# Tuning a minibinder against a RidA family protein

The target is a RidA family protein from a Chloroflexota bacterium: MEKKVIVPPGIDPSTMPYSPGVQAGNTLFASGALGVRDGALVGNDIVSQARQAMENLGAVLAAAGTSWDRVVKVNCYLVHPDRDFAGWNEVFREYFAENPPARTTVGATLPLAGALIEVDITAIV

The starting design is a 63-residue minibinder: GLVSEAEYKEAKKEEKRLQKKLNKIQLKTGYPVAPSSPLYAEFKRLKKQFDAAEAKIEAYEAQ

Folding the sequences together gives this model.
């Protein structure tokens, strides 16, 4: 099984100790994405951060030559799950209508101060 | 004790200010910020202040 590093345009992979995505055979594993754009969190609310995290994952999907309809698993980590689950569901439904992927959503502490959500995905290429 | 509305509003302003400073360090150095980093002491000091502000916010919202 071949291992292939996937890097979206505009990212310098030498600046981080992990890959944005890794393809093993026909399966893509994306690193957890945060609601960061241009070196900063995009806002202080769940919907803004979740949308940006999903856009960042979309760049990894595109770099791998795949798409949202081929995502099979989504893992989500919410800093405030009781408060923010509904907003996460709102964004999730924007991306997945029919035949949604398997999903796990849990509470967690995240390492970037002020981050509310981190999302990773697994997709078929 | 109880957290006043004035203390809550100040804590929210402080949290936002500290978040920006912490994120600047974290996104520059990577995380966790290594003990060997020249920014480590500053990061730890700011993180303690940030956590204190969050504790006040959480206490007020639980009242």
């Amino acid at each position: 099984m071949e291992k292939k590093v996937i890097v979206p345009p505009g990212i310098d992979p030498s600046t981080m100790p992990y890959s944005p995505g890794v393809q093993a055979g026909n399966t893509l594993f994306a690193s957890g994405a945060l609601g960061v754009r241009d070196g900063a969190l995009v806002g202080n609310d769940i919907v803004s951060q979740a949308r940006q995290a999903m856009e960042n994952l979309g760049a990894v999907l595109a770099a791998a030559g795949t798409s949202w309809d081929r995502v099979v698993k989504v893992n989500c980590y919410l800093v405030h799950p009781d408060r923010d689950f509904a907003g996460w569901n709102e964004v999730f439904r924007e991306y997945f209508a029919e035949n949604p992927p398997a999903r796990t959503t849990v509470g967690a502490t995240l390492p970037l101060a002020g981050a509310l959500i981190e999302v990773d995905i697994t997709a078929i290429v | 004790g109880l957290v006043s509305e004035a203390e809550y509003k100040e804590a929210k302003k402080e949290e936002k200010r500290l978040q920006k400073k912490l994120n600047k360090i974290q996104l520059k150095t990577g995380y966790p910020v290594a003990p060997s980093s020249p920014l480590y002491a500053e990061f730890k000091r700011l993180k303690k202040q940030f956590d204190a502000a969050e504790a006040k916010i959480e206490a007020y919202e639980a009242q």

The target site consists mostly of loops: one stretch running from Leu34 to Asn44, another from Pro111 to Gly114, and His80, with Arg83 on a helix. All structures and binding outcomes here come from computation, not measurement. Each mutant is made from the best design so far, called the template, and compared with it.

## 1. Phe50Val

Phe50 lies in the binder's second helix. The starting design has no reliable position on the target, so its contacts are unknown. The Phe50Val mutant is predicted to bind more weakly than the template. It has no reliable position either, leaving the result unexplained.

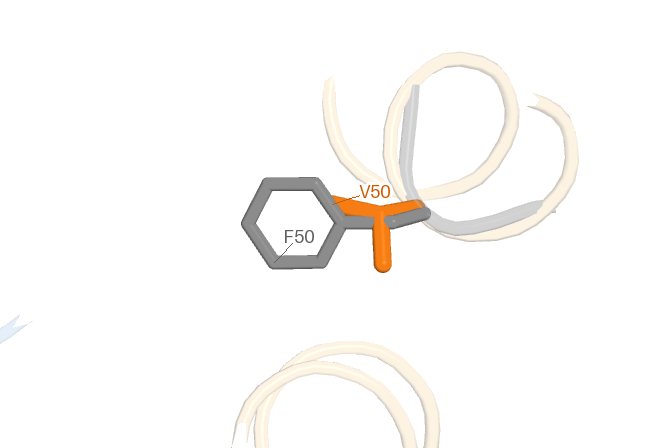
Phe50Val, with the old binder laid onto the new pose and no target residue near enough to draw; close-ups show the old side chain in gray, the new in orange and target residues in blue. Dashes in these pictures mark polar contacts in a single prediction; a bond that most other predictions lack is treated as absent in the text.

## 2. Gln26Phe

Gln26, in the binder's first helix, likewise has no assignable partners. With Gln26Phe, predicted binding drops. The aromatic ring brings no trustworthy pose from which to read a cause.

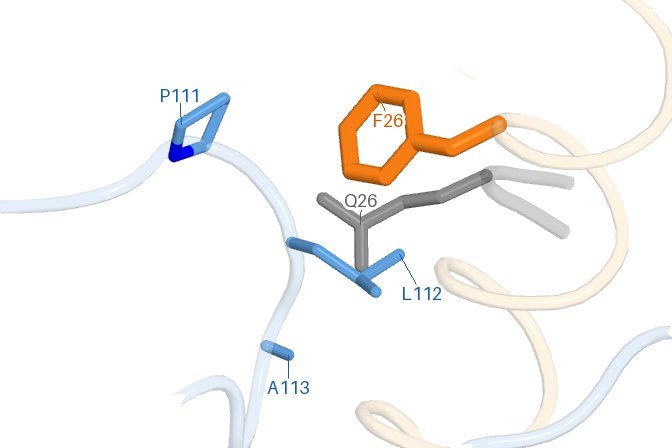
Gln26Phe beside target Pro111, Leu112 and Ala113.

## 3. Phe50Met

Here binder Phe50, its partners still unknown, becomes a flexible methionine. Binding is expected to deteriorate. The mutant's placement remains uncertain, though both losses at this position may reflect a preference for the ring.

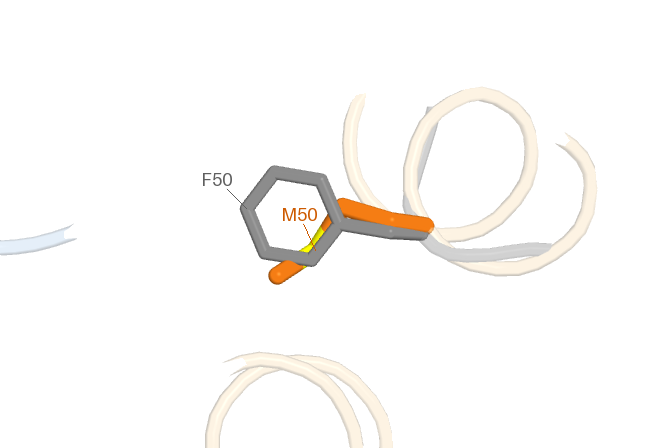
Phe50Met, with the old binder laid onto the new pose and no target residue near enough to draw.

## 4. Gln26Asn

This mutation keeps the amide of binder Gln26, still without known contacts, but shortens it by one carbon. Versus the template, the mutant is predicted to be the weaker binder. No dependable pose emerges to explain why.

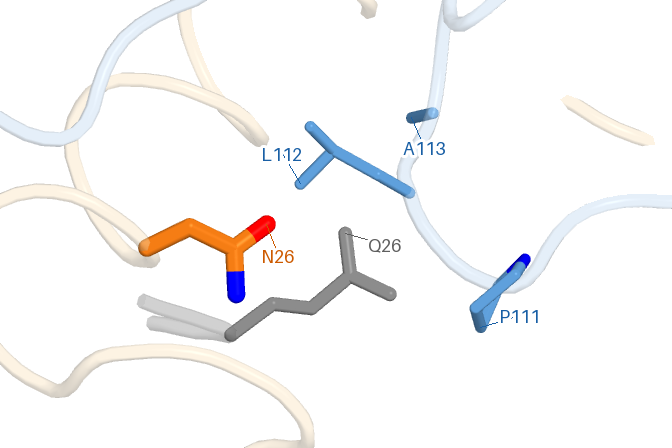
Gln26Asn beside target Pro111, Leu112 and Ala113.

## 5. Lys16Met

Binder Lys16, in the first helix, has no established contacts. If tested, Lys16Met is expected to come out far ahead of the template. The binder now takes a defined position, with Met16 resting against target Gly43 and Asn44. Methionine offers similar reach without a charge, which probably makes it easier to bury against this loop. Lys16Met joins the template.

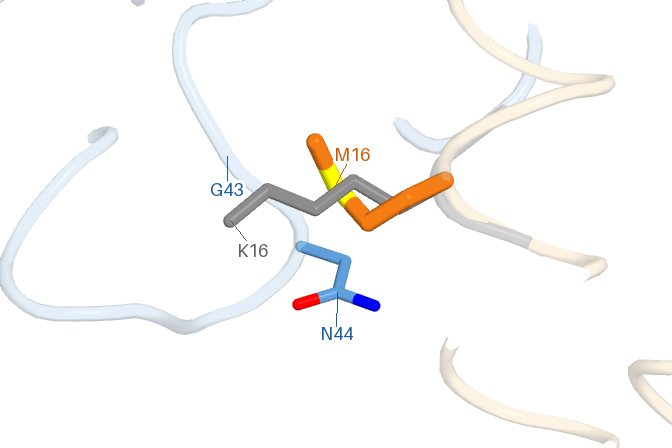
Lys16Met near target Gly43 and Asn44, with the old binder laid onto the new pose.

## 6. Gln26Tyr

In the new template, binder Gln26 hydrogen-bonds to the backbone of target Pro111 and Ala113 and lies against Leu112. The Gln26Tyr mutant is predicted to bind far more weakly. The defined pose is lost, plausibly because a rigid ring cannot reproduce the amide's bonds.

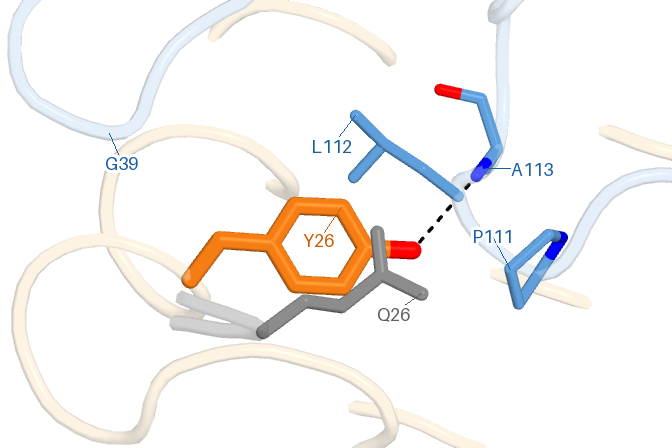
Gln26Tyr with target Gly39, Pro111, Leu112 and Ala113.

## 7. Met16Ala

Binder Met16 covers target Gly43 and Asn44. Cut back to alanine, it gives a drop in predicted binding. Ala16 makes no lasting contact, and the backbone of binder Lys12 loses its hydrogen bond to Asn44. Removing lysine's charge thus seems only part of the story: the side chain must also reach the loop.

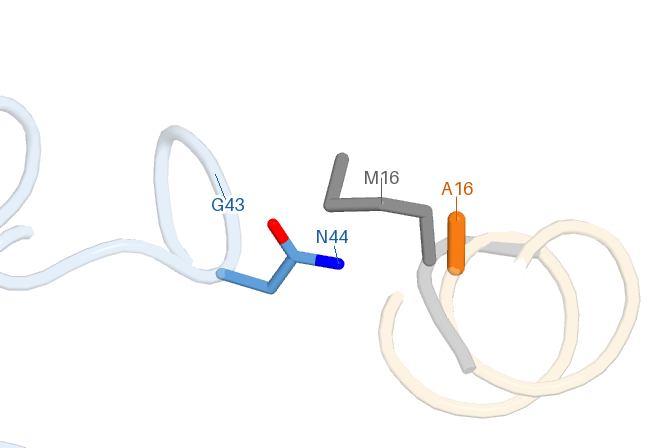
Met16Ala with target Gly43 and Asn44.

## 8. Asn23His

Asn23, in the binder's first helix, nestles against target Ala40, Leu41 and Leu112 and hydrogen-bonds to the backbone of Leu41 and Ala113, bridging both loops. With Asn23His, binding is predicted to deteriorate sharply. No reliable pose survives; the ring may be too bulky to make the same bonds.

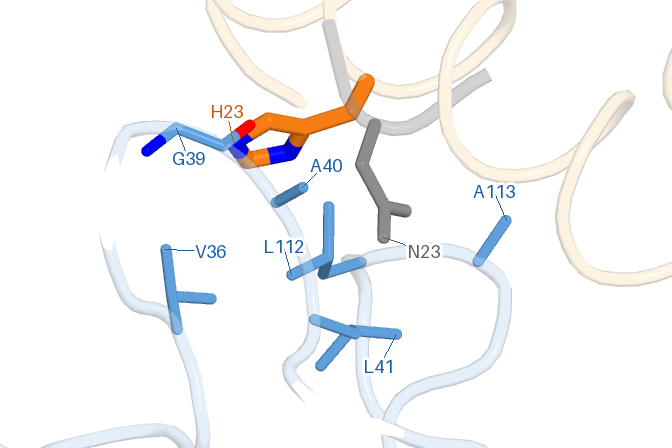
Asn23His among target Val36, Gly39, Ala40, Leu41, Leu112 and Ala113.

## 9. Leu27Ile

Leu27, a turn further along that helix, touches target Val36, Gly39 and Leu112. The Leu27Ile mutant is predicted to be about as good a binder as the template. Ile27 keeps Val36 and Gly39, while both it and binder Tyr31 lose Leu112. This patch apparently tolerates a change of hydrophobic shape. Leu27 stays.

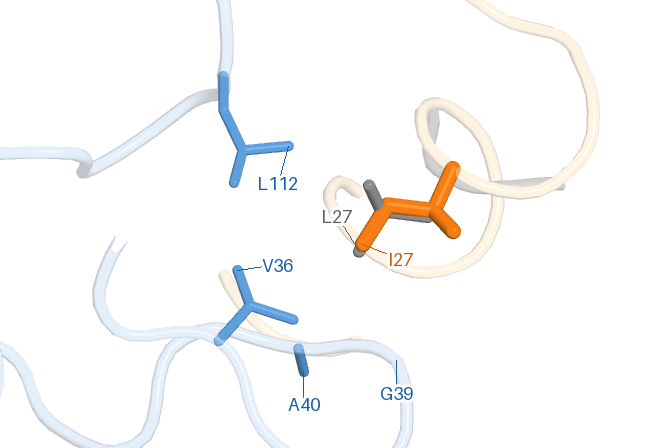
Leu27Ile with target Val36, Gly39, Ala40 and Leu112.

## 10. Glu58Leu

Glu58, in the binder's second helix, only grazes target His80. Glu58Leu is expected to come out ahead of the template. Leucine settles against His80, and binder Lys12 gains a hydrogen bond to the backbone of target Asn44. A nonpolar side chain probably covers the histidine ring better than a carboxylate, which prefers water. Glu58Leu is carried forward.

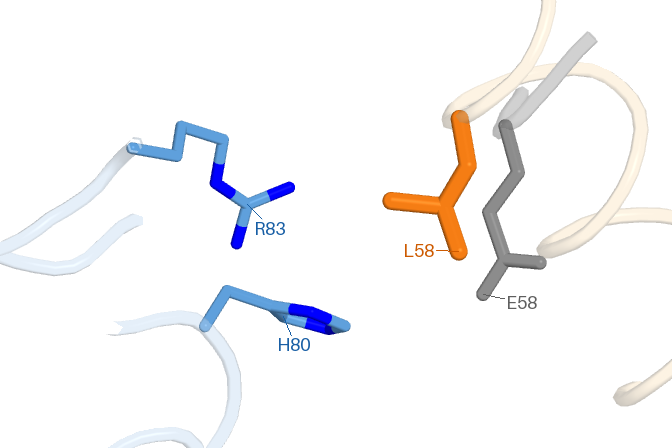
Glu58Leu with target His80 and Arg83.

## 11. Leu27Phe

In this template, binder Leu27 contacts target Gly39 and Leu112. The Leu27Phe mutant and the template are predicted to bind about equally. The ring also reaches Val36, and binder Glu54 gains a hydrogen bond to target His80, but the added contacts bring no clear benefit. Leu27 again stays.

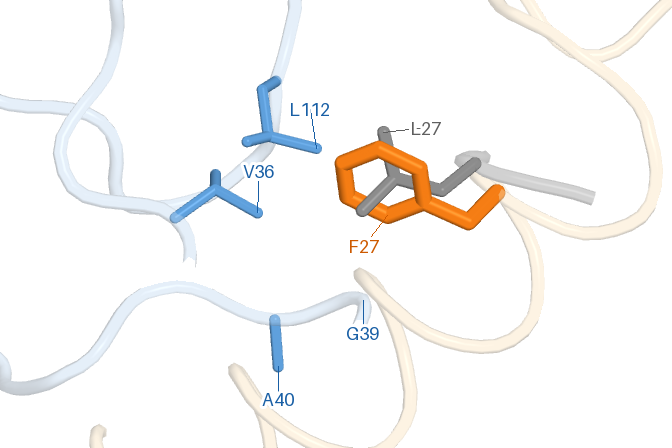
Leu27Phe with target Val36, Gly39, Ala40 and Leu112.

## 12. Glu15Lys

Glu15, in the binder's first helix, hydrogen-bonds to target Asn44. Given Glu15Lys, predicted binding drops steeply. Lysine scarcely reaches Asn44, and binder Lys12 loses its bonds to that residue. Binder Gln19 trades its bond to the backbone of target Gly43 for one to Asn44. Lysine cannot accept a hydrogen bond as glutamate does, which likely unsettles this network.

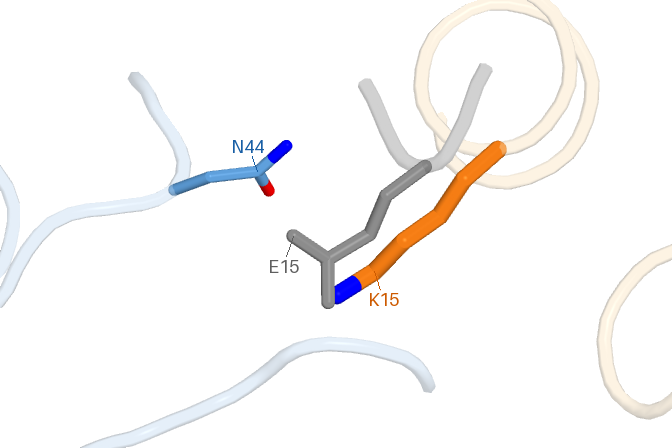
Glu15Lys with target Asn44.

## 13. Asn23Asp

This mutation keeps the shape of binder Asn23, the bridge between target Leu41 and Ala113, but adds a negative charge. Binding is predicted to deteriorate greatly. Asp23 retains Ala40 and the Leu41 backbone bond, but loses the Ala113 bond and the packing against Leu41 and Leu112. Binder Gln26, Tyr31 and Pro32 gain contacts, while Lys12 lets go of target Asn44 and Met16 of Gly43. The bridge probably needs the amide's hydrogen-bond donor, which aspartate lacks.

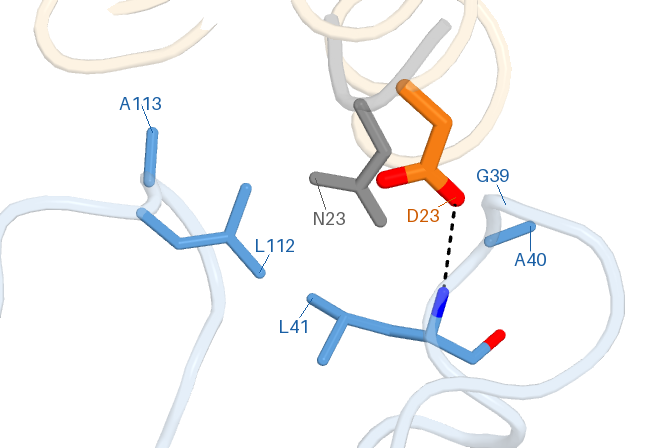
Asn23Asp among target Gly39, Ala40, Leu41, Leu112 and Ala113.

## 14. Glu61Arg

Glu61, late in the binder's second helix, forms a salt bridge with target Arg83. The Glu61Arg mutant is predicted to be much the weaker binder. Positive charges now face each other, and their repulsion may shift the whole binder: Lys12 loses its bonds to target Asn44, and Phe50 its contact with target Gly114.

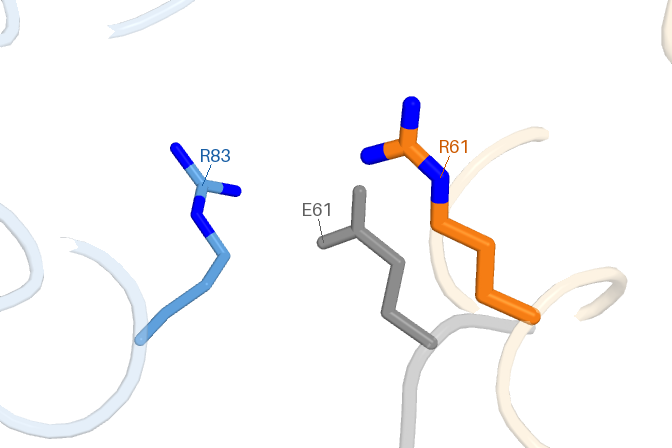
Glu61Arg with target Arg83.

## 15. Tyr31Trp

Tyr31, in the loop between the binder's helices, leans on target Pro111. Tyr31Trp is expected to finish far behind the template. Tryptophan touches both Pro111 and Leu112, and binder Lys47, Glu54 and Leu58 gain contacts. However, binder Asn23 pulls away from target Ala40 and Leu112, and Lys12 loses its bond to the Asn44 backbone. The larger ring may displace contacts worth more than those it adds.

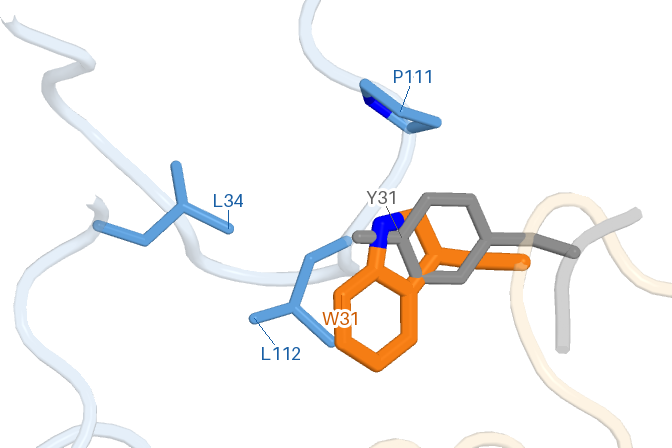
Tyr31Trp with target Leu34, Pro111 and Leu112.

## 16. Gln19Ile

Gln19, in the binder's first helix, lies against target Leu41 and Gly114 and hydrogen-bonds to the Gly43 backbone. The Gln19Ile mutant is predicted to bind more tightly than the template. Isoleucine keeps the packing and gives up the bond, while binder Glu54 gains a hydrogen bond to target His80. A hydrophobic neighbor for Leu41 seems to outweigh the lost polar contact. Gln19Ile joins the template.

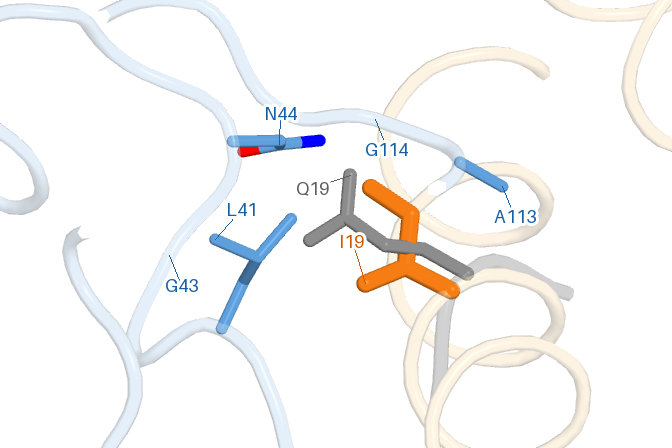
Gln19Ile with target Leu41, Gly43, Asn44, Ala113 and Gly114.

## 17. Gln26Leu

Binder Gln26 still bonds to the backbone of target Pro111 and Ala113 and touches Leu112. With Gln26Leu, predicted binding falls sharply. Leucine merely brushes these residues, and binder Asn23 loses its hold on target Ala40 and Leu41. Since phenylalanine, tyrosine and asparagine also fare worse, this position appears to need both an amide and glutamine's length.

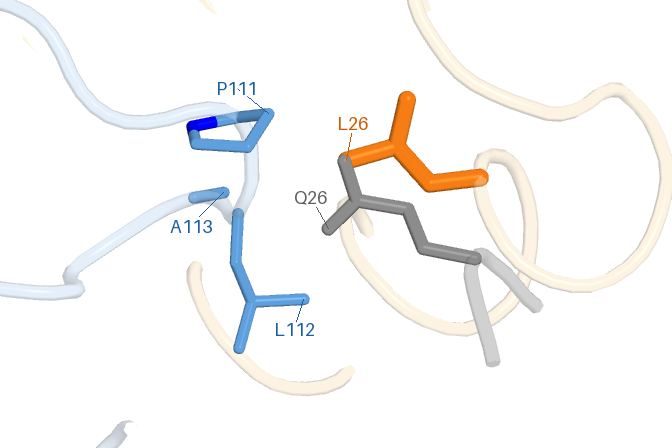
Gln26Leu beside target Pro111, Leu112 and Ala113.

## 18. Asn23Leu

Here binder Asn23, bonded to the backbone of target Leu41 and Ala113, becomes a nonpolar residue of similar size. Binding is expected to deteriorate severely. The mutant has no dependable pose. Together with histidine and aspartate, this suggests a need for a small, neutral side chain that both donates and accepts hydrogen bonds.

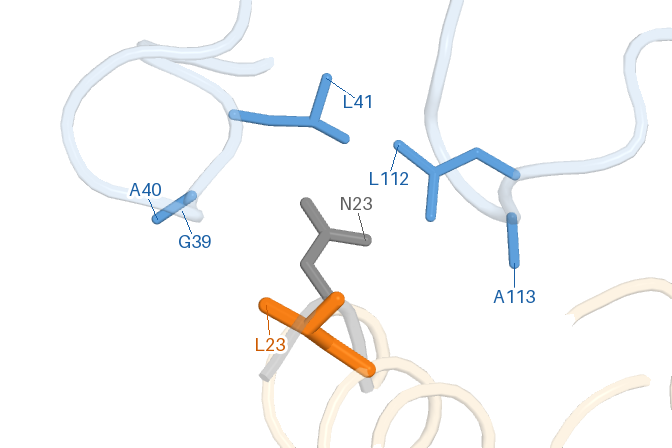
Asn23Leu among target Gly39, Ala40, Leu41, Leu112 and Ala113.

## What this target wants

The best design carries Lys16Met, Glu58Leu and Gln19Ile: GLVSEAEYKEAKKEEMRLIKKLNKIQLKTGYPVAPSSPLYAEFKRLKKQFDAAEAKILAYEAQ

It has a confidently modelled interface and is predicted to bind far better than the starting design.

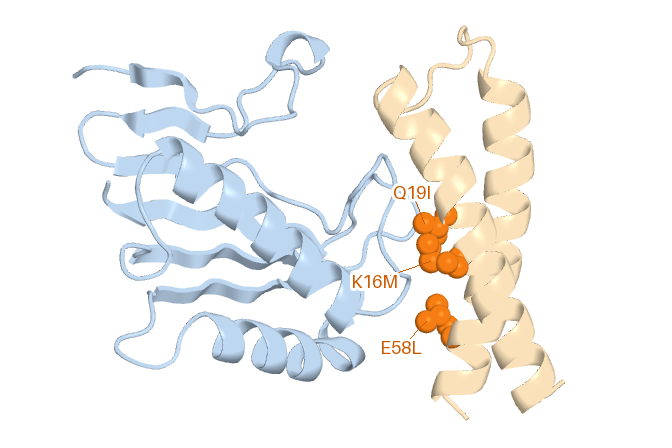
The final complex, with the target in pale blue, the binder in pale orange and side chains that differ from the start as orange spheres.

The predictions favor a first helix that holds the target's loop backbones with precisely sized amides: Asn23 bridging Leu41 and Ala113, and Gln26 reaching Pro111 and Ala113. Around these, they favor hydrophobic side chains, with binder Met16 on target Gly43 and Asn44, and Ile19 on Leu41 and Gly114. Binder position 27 accepts leucine, isoleucine or phenylalanine about equally. Nearby, binder Glu15 and Lys12 hold target Asn44, and Tyr31 covers Pro111 and Leu112.

On the second helix, the predictions favor Leu58 against target His80 and a negative Glu61 opposite Arg83. Phe50, which meets target Gly114, is worth keeping, though its replacements were tried only before a pose emerged.

They argue against replacing either amide, putting lysine or alanine at binder position 16, reversing the charge at 15 or 61, and enlarging Tyr31 to tryptophan. Extra contacts alone do not ensure better predicted binding, especially when they disturb the hold on the target's loops.